# A nanobody against aspartate 1-decarboxylase, edit by edit

The target was bacterial aspartate 1-decarboxylase.

Target sequence: MAYRKMLKSKIHRACVTQADLDYEGSITISPELLKAANILPYEAVNVWNITAGTRFETYAITGEKGSTDICVNGAAAHLVTPGDLVIIASFTQILEEDCAAHEPTVVFVDQFNRLKEIRPERIGVKNKIPCSA

Starting nanobody, numbered sequentially along the chain: EVQLVESGGGLVQPGRSLTLSCAASGFISKFNLMGWYRQAPGKQRELVAAIIAGYDKYADSVKGRFTISRDNAKNSIYLQMNSLRPEDTALYYCARSETLGLDSPPDYWGQGTQVTVSS

Folding the sequences together gives this model.
Amino acid sequence: MAYRKMLKSKIHRACVTQADLDYEGSITISPELLKAANILPYEAVNVWNITAGTRFETYAITGEKGSTDICVNGAAAHLVTPGDLVIIASFTQILEEDCAAHEPTVVFVDQFNRLKEIRPERIGVKNKIPCSA
Amino acid sequence: EVQLVESGGGLVQPGRSLTLSCAASGFISKFNLMGWYRQAPGKQRELVAAIIAGYDKYADSVKGRFTISRDNAKNSIYLQMNSLRPEDTALYYCARSETLGLDSPPDYWGQGTQVTVSS
Repeated sequence: MAYRKMLKSKIHRACVTQADLDYEGSITISPELLKAANILPYEAVNVWNITAGTRFETYAITGEKGSTDICVNGAAAHLVTPGDLVIIASFTQILEEDCAAHEPTVVFVDQFNRLKEIRPERIGVKNKIPCSA
Repeated sequence: EVQLVESGGGLVQPGRSLTLSCAASGFISKFNLMGWYRQAPGKQRELVAAIIAGYDKYADSVKGRFTISRDNAKNSIYLQMNSLRPEDTALYYCARSETLGLDSPPDYWGQGTQVTVSS
């Protein structure tokens, strides 16, 4: 019996609205987005900053209902600037024989961080760039 | 081809509960947007609840009273209706959207099941 660490969900291209150095490390995310991404309060998440190219691990805390804020708190606030686009990813342990049927959840938001679309991770490369120069 | 069949409607007294069921004849995945709509006589059809993956949403008039759920093994969705009121009286439809997006209009509809709430 073996487990593999698999992507569970990601919130794709969310906009950081606030970075707060004076608070303990976390990322504040609305309850609507957390539910859509199946992320619990205090669950560990990885934040991949598309804009700045930085990455960090933190934990989610619940924002206010209906808020569009994505706030990076604590020391990780040095790794973002309001306006940056991020991917917020969660992982889980899946029993090896169940991995083939596992479908990660991708949550898409609009320019104001409002929930737009929920779908499985898709395979495909639209623009092929050769590895050689 | 997808066919949707609702069941569980009926006549009930105010304050009671009903569970509606919708069985799909074709495969549904957790990533199909499924929903319940209702239409009262003389009114436009309105969304009651929708579900996709782990996300659900509700019309304001039913929040806290109605719960949508999905059982992928039975290829079905459900609507638990608690604390029913006379204004919940309507023909209830199961619906499925094929287009990605939370606001996508349904592509498939059931025939509906009548819910009547009266003394």

Every structure and outcome here was predicted by a model, and none was measured.

## CDR1

Trial 1 made the edit F31Q and ranked worse than the starting design, which remained the template, the running best on which edits were made. The binder's F31 had rested against target residues E103, T105, I118, R119 and P120. With glutamine there, the model could not place the nanobody reliably. A flexible, polar side chain was probably a poor substitute for a broad ring that spanned two stretches of the target chain.

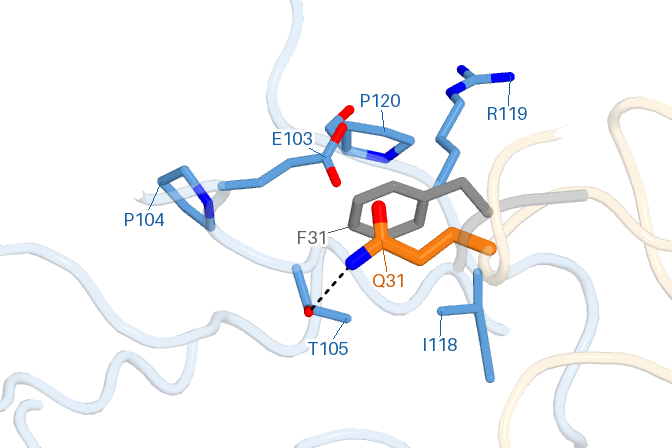
F31Q beside target residues E103 to T105 and I118 to P120, with the old side chain in gray, the new one in orange and the target's residues in blue. These views use one predicted model apiece and draw its polar contacts as dashes; only those that persist from model to model count as bonds in the text.

## The CDR loops against the target's helix and strand

Trial 2, G54W/L100F, ranked far better and became the template. In CDR2, G54 had only grazed the target's K35, whereas tryptophan formed a hydrogen bond to the backbone of A36 in the target's helix and lay against N38 and T105. In CDR3, L100 had touched the target's E117 alone. Phenylalanine also reached L115 and I118, and its backbone made a hydrogen bond with that of I118, as neighboring strands do.

The binder's Y55 also gained a hydrogen bond to the target's E32 and contact with K35, although F31 lost touch with the target's I118, and L102 with its L115. The larger rings may have seated the loops more fully, but this trial could not divide the credit between them.

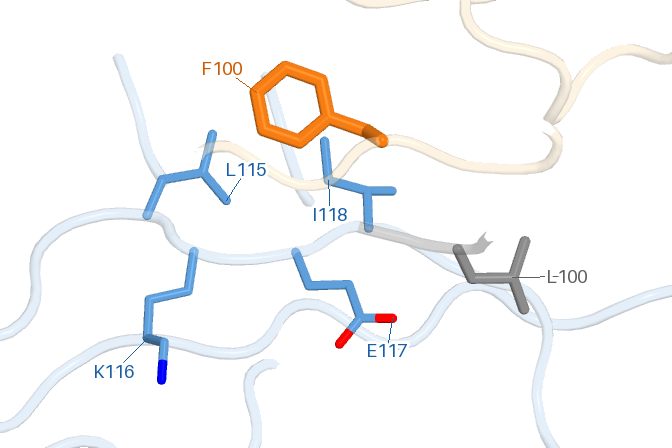
L100F with target residues L115 to I118, the old binder superimposed on the new pose.

With D56W/F100E/L102W, trial 3 brought a large predicted loss. In the template, D56 formed a salt bridge with the target's K35, F100 covered part of the target's strand, and L102 lay against the target's K116, sharing a backbone hydrogen bond with it. The variant had no dependable pose to inspect. One plausible cause is that glutamate replaced a hydrophobic ring with a negative charge beside the target's E117, though either bulky tryptophan could have contributed.

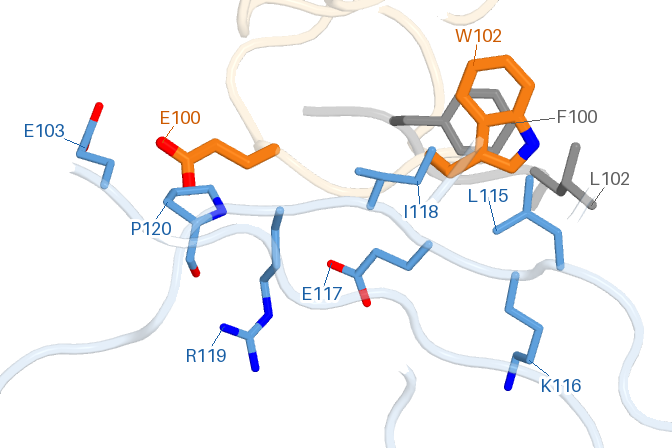
F100E/L102W near target residues E103 and L115 to P120, the variant superimposed on the earlier design's pose.

Trial 4 introduced K30L/Y55Q, which left the nanobody far less likely to bind, by the model. The binder's K30 had hardly reached the target's E103. Y55 was much more involved, hydrogen bonding to the target's E32 and nestling against K35, A36, L115 and I118. The model found no convincing placement for the variant. Losing the tyrosine seems the likelier cause, although the paired edits left that open.

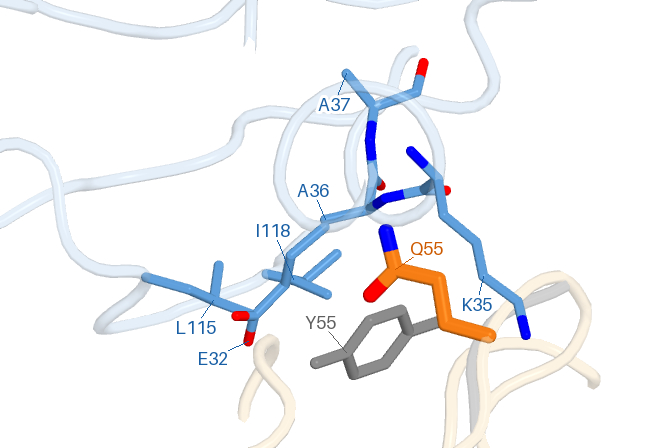
Y55Q among target residues E32, K35, A36, L115 and I118, the variant overlaid on the earlier design's pose.

## CDR3 along the strand, and the CDR2 salt bridge

Trial 5, D56Y/F100Y, ranked about the same, so the template was kept. Y56 leaned on the target's K35 in place of the salt bridge. Y100 lay along the target's E117 to P120, without phenylalanine's contact with L115 or its backbone bond to I118. Elsewhere, the binder's L102 regained the target's L115, while W54 lost its hydrogen bond. The gains and losses may have roughly cancelled, and a second kind of aromatic ring appeared acceptable at position 100.

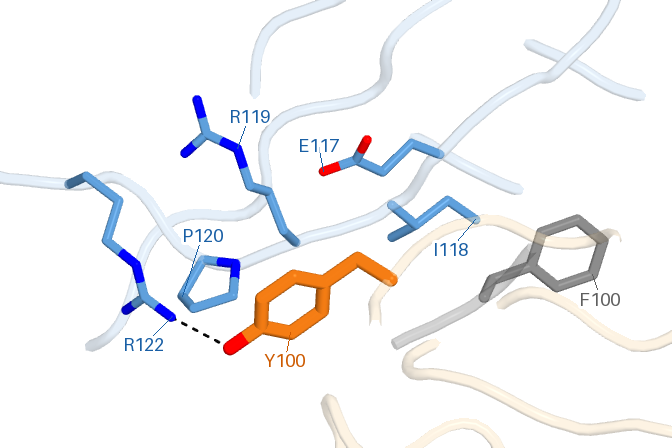
F100Y with target residues E117 to P120 and R122, the old binder overlaid on the new pose.

G101E/L102Y, in trial 6, was a predicted loss. Glutamate at 101 stayed as peripheral as glycine had been, just brushing the target's K116. Y102 kept the backbone hydrogen bond to K116 but lost leucine's side-chain packing there. The W54 hydrogen bond also disappeared, and the binder's framework K63 came near the target's like-charged K65. Tyrosine may have fitted less snugly than leucine, or the new acid may have been unwelcome near the target's E117.

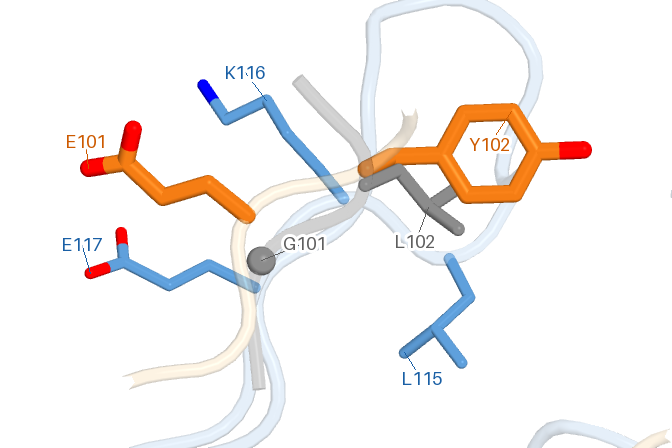
G101E/L102Y beside target residues L115, K116 and E117.

Trial 7 combined I52V/D56Y and left the ranking essentially unchanged, so neither edit was carried forward. Valine, one carbon smaller than isoleucine, still touched the target's I118, and Y56 again rested on the target's K35. Two variants had now given up the salt bridge at no clear net cost, suggesting that a ring against the lysine's long side chain could serve about as well as an opposite charge.

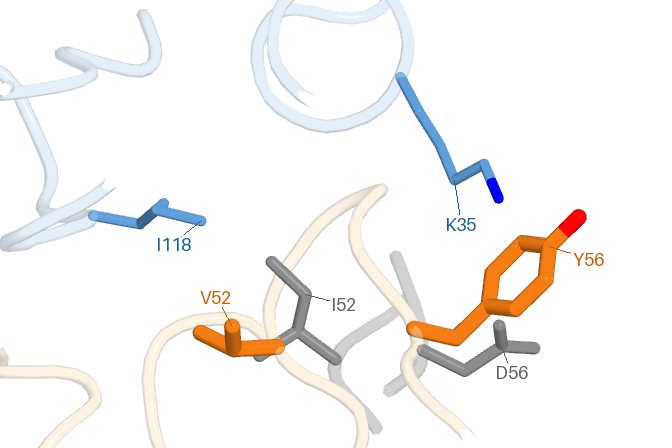
I52V/D56Y with target residues K35 and I118.

The single edit T99V, in trial 8, produced no clear predicted gain or loss, and the template kept its threonine. Both side chains lay against the target's R119. Valine has nearly the same shape as threonine, with a methyl in place of the hydroxyl, so that hydroxyl probably contributed little.

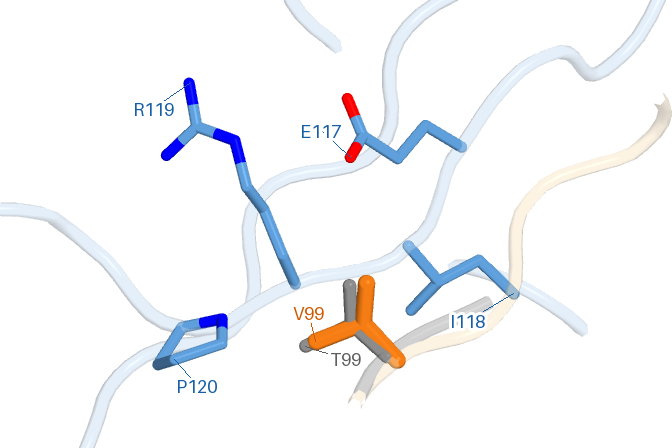
T99V next to target residues E117 to P120.

Trial 9 tried K30Y/F100H/L102A and ranked far worse. The template's F100 and L102 had together covered the target's L115 to I118, while K30 sat at the margin. The model could not settle on a pose for the variant. Histidine is smaller and more polar than phenylalanine, and alanine lacks most of leucine's bulk, so CDR3 may have lost too much hydrophobic surface. An effect of K30Y could not be excluded.

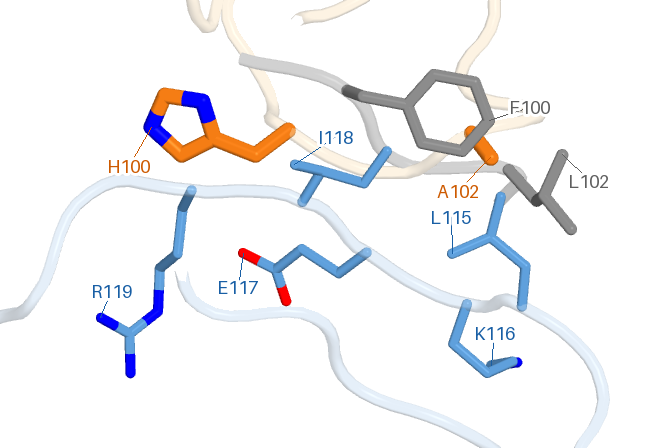
F100H/L102A with target residues L115 to R119.

## CDR2 beside the target's N38

In trial 10, W54E made the nanobody more likely to bind, by the model, and this variant became the template. Glutamate kept the contact with the target's N38 but gave up tryptophan's hydrogen bond to A36 and its contact with T105. In CDR3, F100 traded the target's L115 for R119 and P120, and L102 picked up L115.

The contacts at position 54 alone do not explain the gain. A smaller, polar residue may have suited this spot while letting CDR3 settle differently. The tryptophan was evidently not needed to maintain the predicted improvement of trial 2.

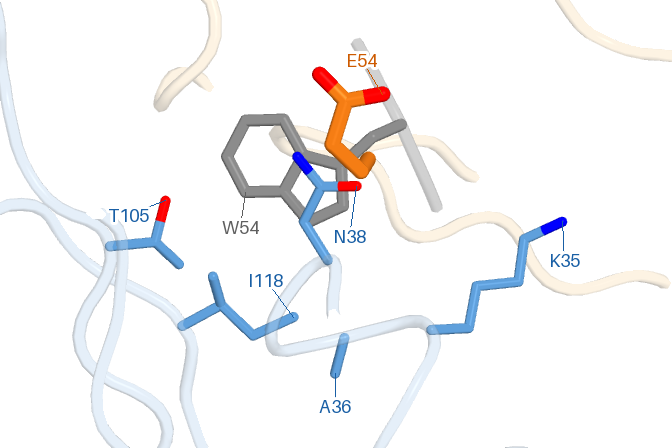
W54E among target residues K35, A36, N38, T105 and I118.

## Around the target's L115 and I118

Trial 11, A53Q/G101R/L102N, ranked worse than the new template. Q53 added a hydrogen bond to the target's T105, and R101 lay against the target's E117, where their small predecessors had made little contact. N102 kept its backbone bond and contact with the target's K116 but lost leucine's reach to L115 and I118. The binder's Y55 also lost its bond to the target's E32 and its contact with I118. The new polar contacts apparently did not make up for these losses, though no single edit could be blamed.

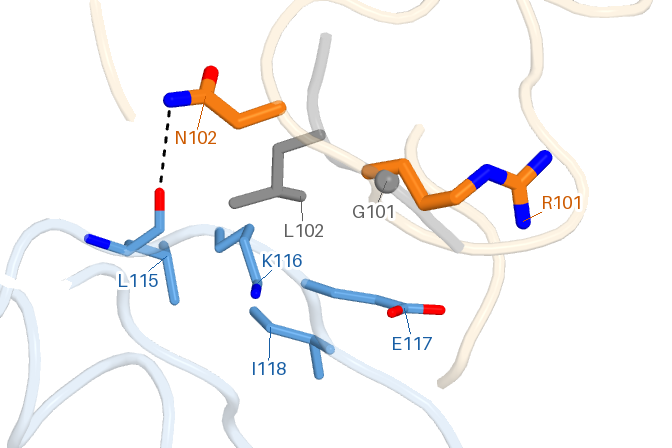
G101R/L102N alongside target residues L115 to I118.

Trial 12 made L102H alone, and the result was a predicted loss. Leucine had touched the target's L115, K116 and I118 and shared a backbone hydrogen bond with K116. Histidine merely skimmed L115. The binder's F100 lost its own backbone bond to the target's I118 as well, which suggests that leucine's nonpolar packing helped hold CDR3 in register with the strand.

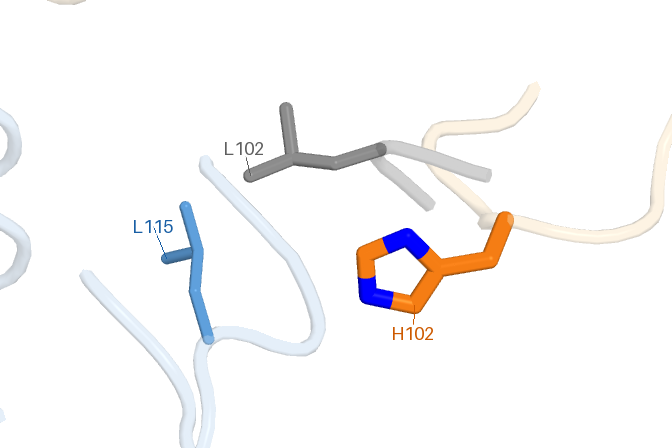
L102H with target residue L115, the old binder superimposed on the new pose.

After Y55L, in trial 13, the model rated the nanobody less likely to bind. Tyrosine had bridged the target's E32 and A36 on one side and L115 and I118 on the other. Leucine made only glancing contact and had no hydroxyl to offer E32, and the backbone bond between the binder's F100 and the target's I118 was lost too. Hydrophobicity alone seemed insufficient here, with tyrosine's length and polar tip probably both useful.

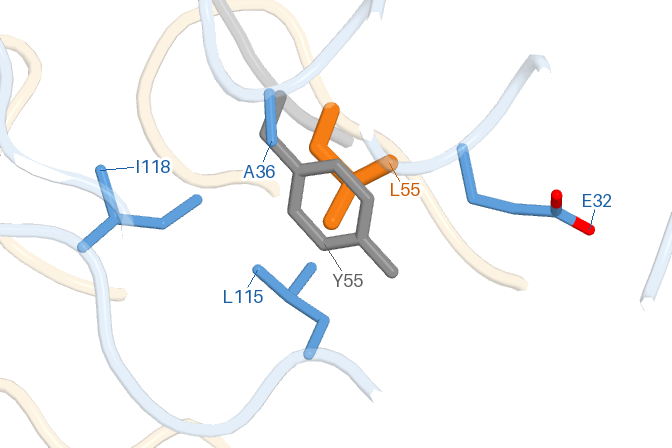
Y55L among target residues E32, A36, L115 and I118.

Trial 14 swapped one isomer for another with I52L and ranked worse. Both residues touched the target's I118, but with leucine present, the binder's Y55 lost hold of the target's E32 and F100 no longer packed against I118. Isoleucine branches at the first side-chain carbon, as does the valine tolerated in trial 7. Leucine branches one carbon farther out, which may have nudged its neighbors out of place.

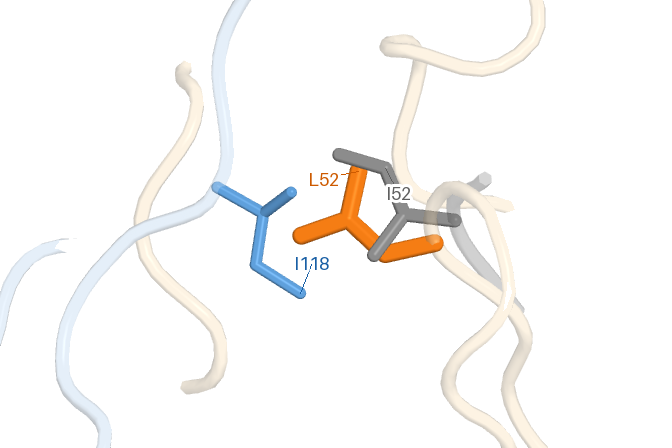
I52L beside target residue I118.

F100I, in trial 15, gave a predicted loss. Phenylalanine had stretched along the target's E117, I118, R119 and P120, whereas isoleucine touched only E117 and made no backbone bond to I118. The starting leucine had been similarly confined. A flat aromatic ring appeared to cover this strand better than either branched aliphatic side chain.

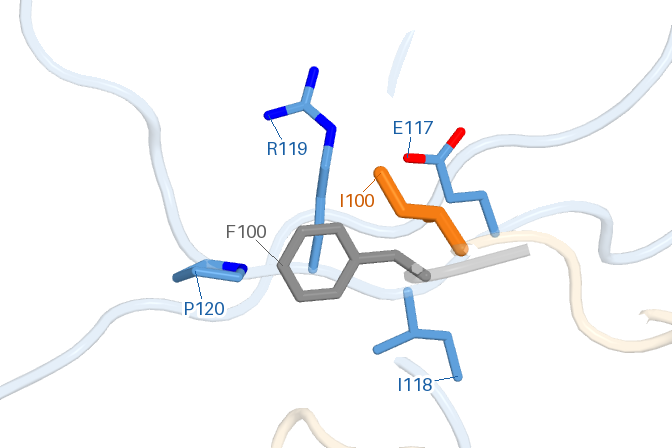
F100I with target residues E117 to P120.

## The polar rim

Trial 16 made the edits K30R/E54T/G101R, ranked better and became the template. K30 had scarcely reached the target, but arginine, with its broad array of donors, formed hydrogen bonds to the target's T105 and the backbone of E103. T54 kept the contact with the target's N38 and added a hydrogen bond to the backbone of K35. R101 lay against the target's K116 and E117, which glycine had only brushed, although this put its positive charge near that of K116.

The added hydrogen bonds plausibly helped, but none of these edits was tested alone. G101R had also appeared in the lower-ranking trial 11, so its own value remained uncertain.

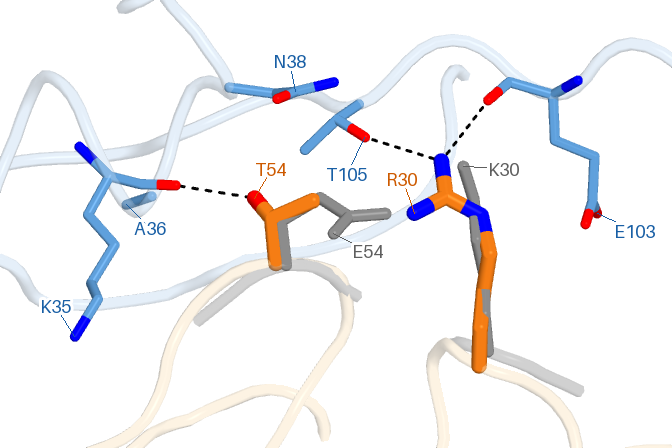
K30R/E54T with target residues K35, A36, N38, E103 and T105.

## The whole interface

The best design overall came from trial 16. It differed from the start by K30R/G54T/L100F/G101R, ranked far better than it and had a confidently predicted interface.

Final sequence: EVQLVESGGGLVQPGRSLTLSCAASGFISRFNLMGWYRQAPGKQRELVAAIIATYDKYADSVKGRFTISRDNAKNSIYLQMNSLRPEDTALYYCARSETFRLDSPPDYWGQGTQVTVSS

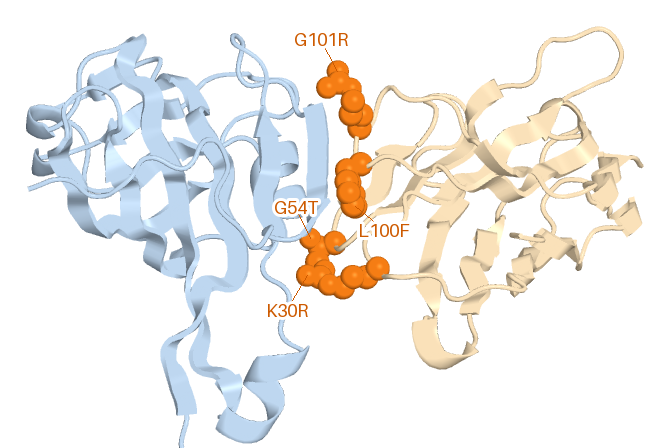
The whole final complex, with the target in pale blue, the binder in pale orange and the side chains that differ from the start as orange spheres.

The predictions favor a binder that covers the target's L115 to P120 with well-fitted hydrophobic side chains and pairs its CDR3 backbone with the target's K116 and I118. On the binder, that means an aromatic ring at 100, leucine at 102, phenylalanine at 31 and a beta-branched residue, isoleucine or probably valine, at 52. Tyrosine at 55 ties this patch to the target's helix through a hydrogen bond to E32.

Around that core, the model is more permissive. Binder position 56 accepts aspartate or tyrosine against the target's K35, and 99 accepts threonine or valine. Position 54 does well with a modest polar side chain, and the top-ranked combination has threonine there and arginine at 30, both bonding to the target's backbone, along with arginine at 101.

The predictions argue against replacing the rings at binder positions 31, 55 and 100 with smaller polar or aliphatic residues, against leucine at 52, and against trading away the leucine at 102. They favor extra hydrogen bonds at the rim when the hydrophobic core stays intact.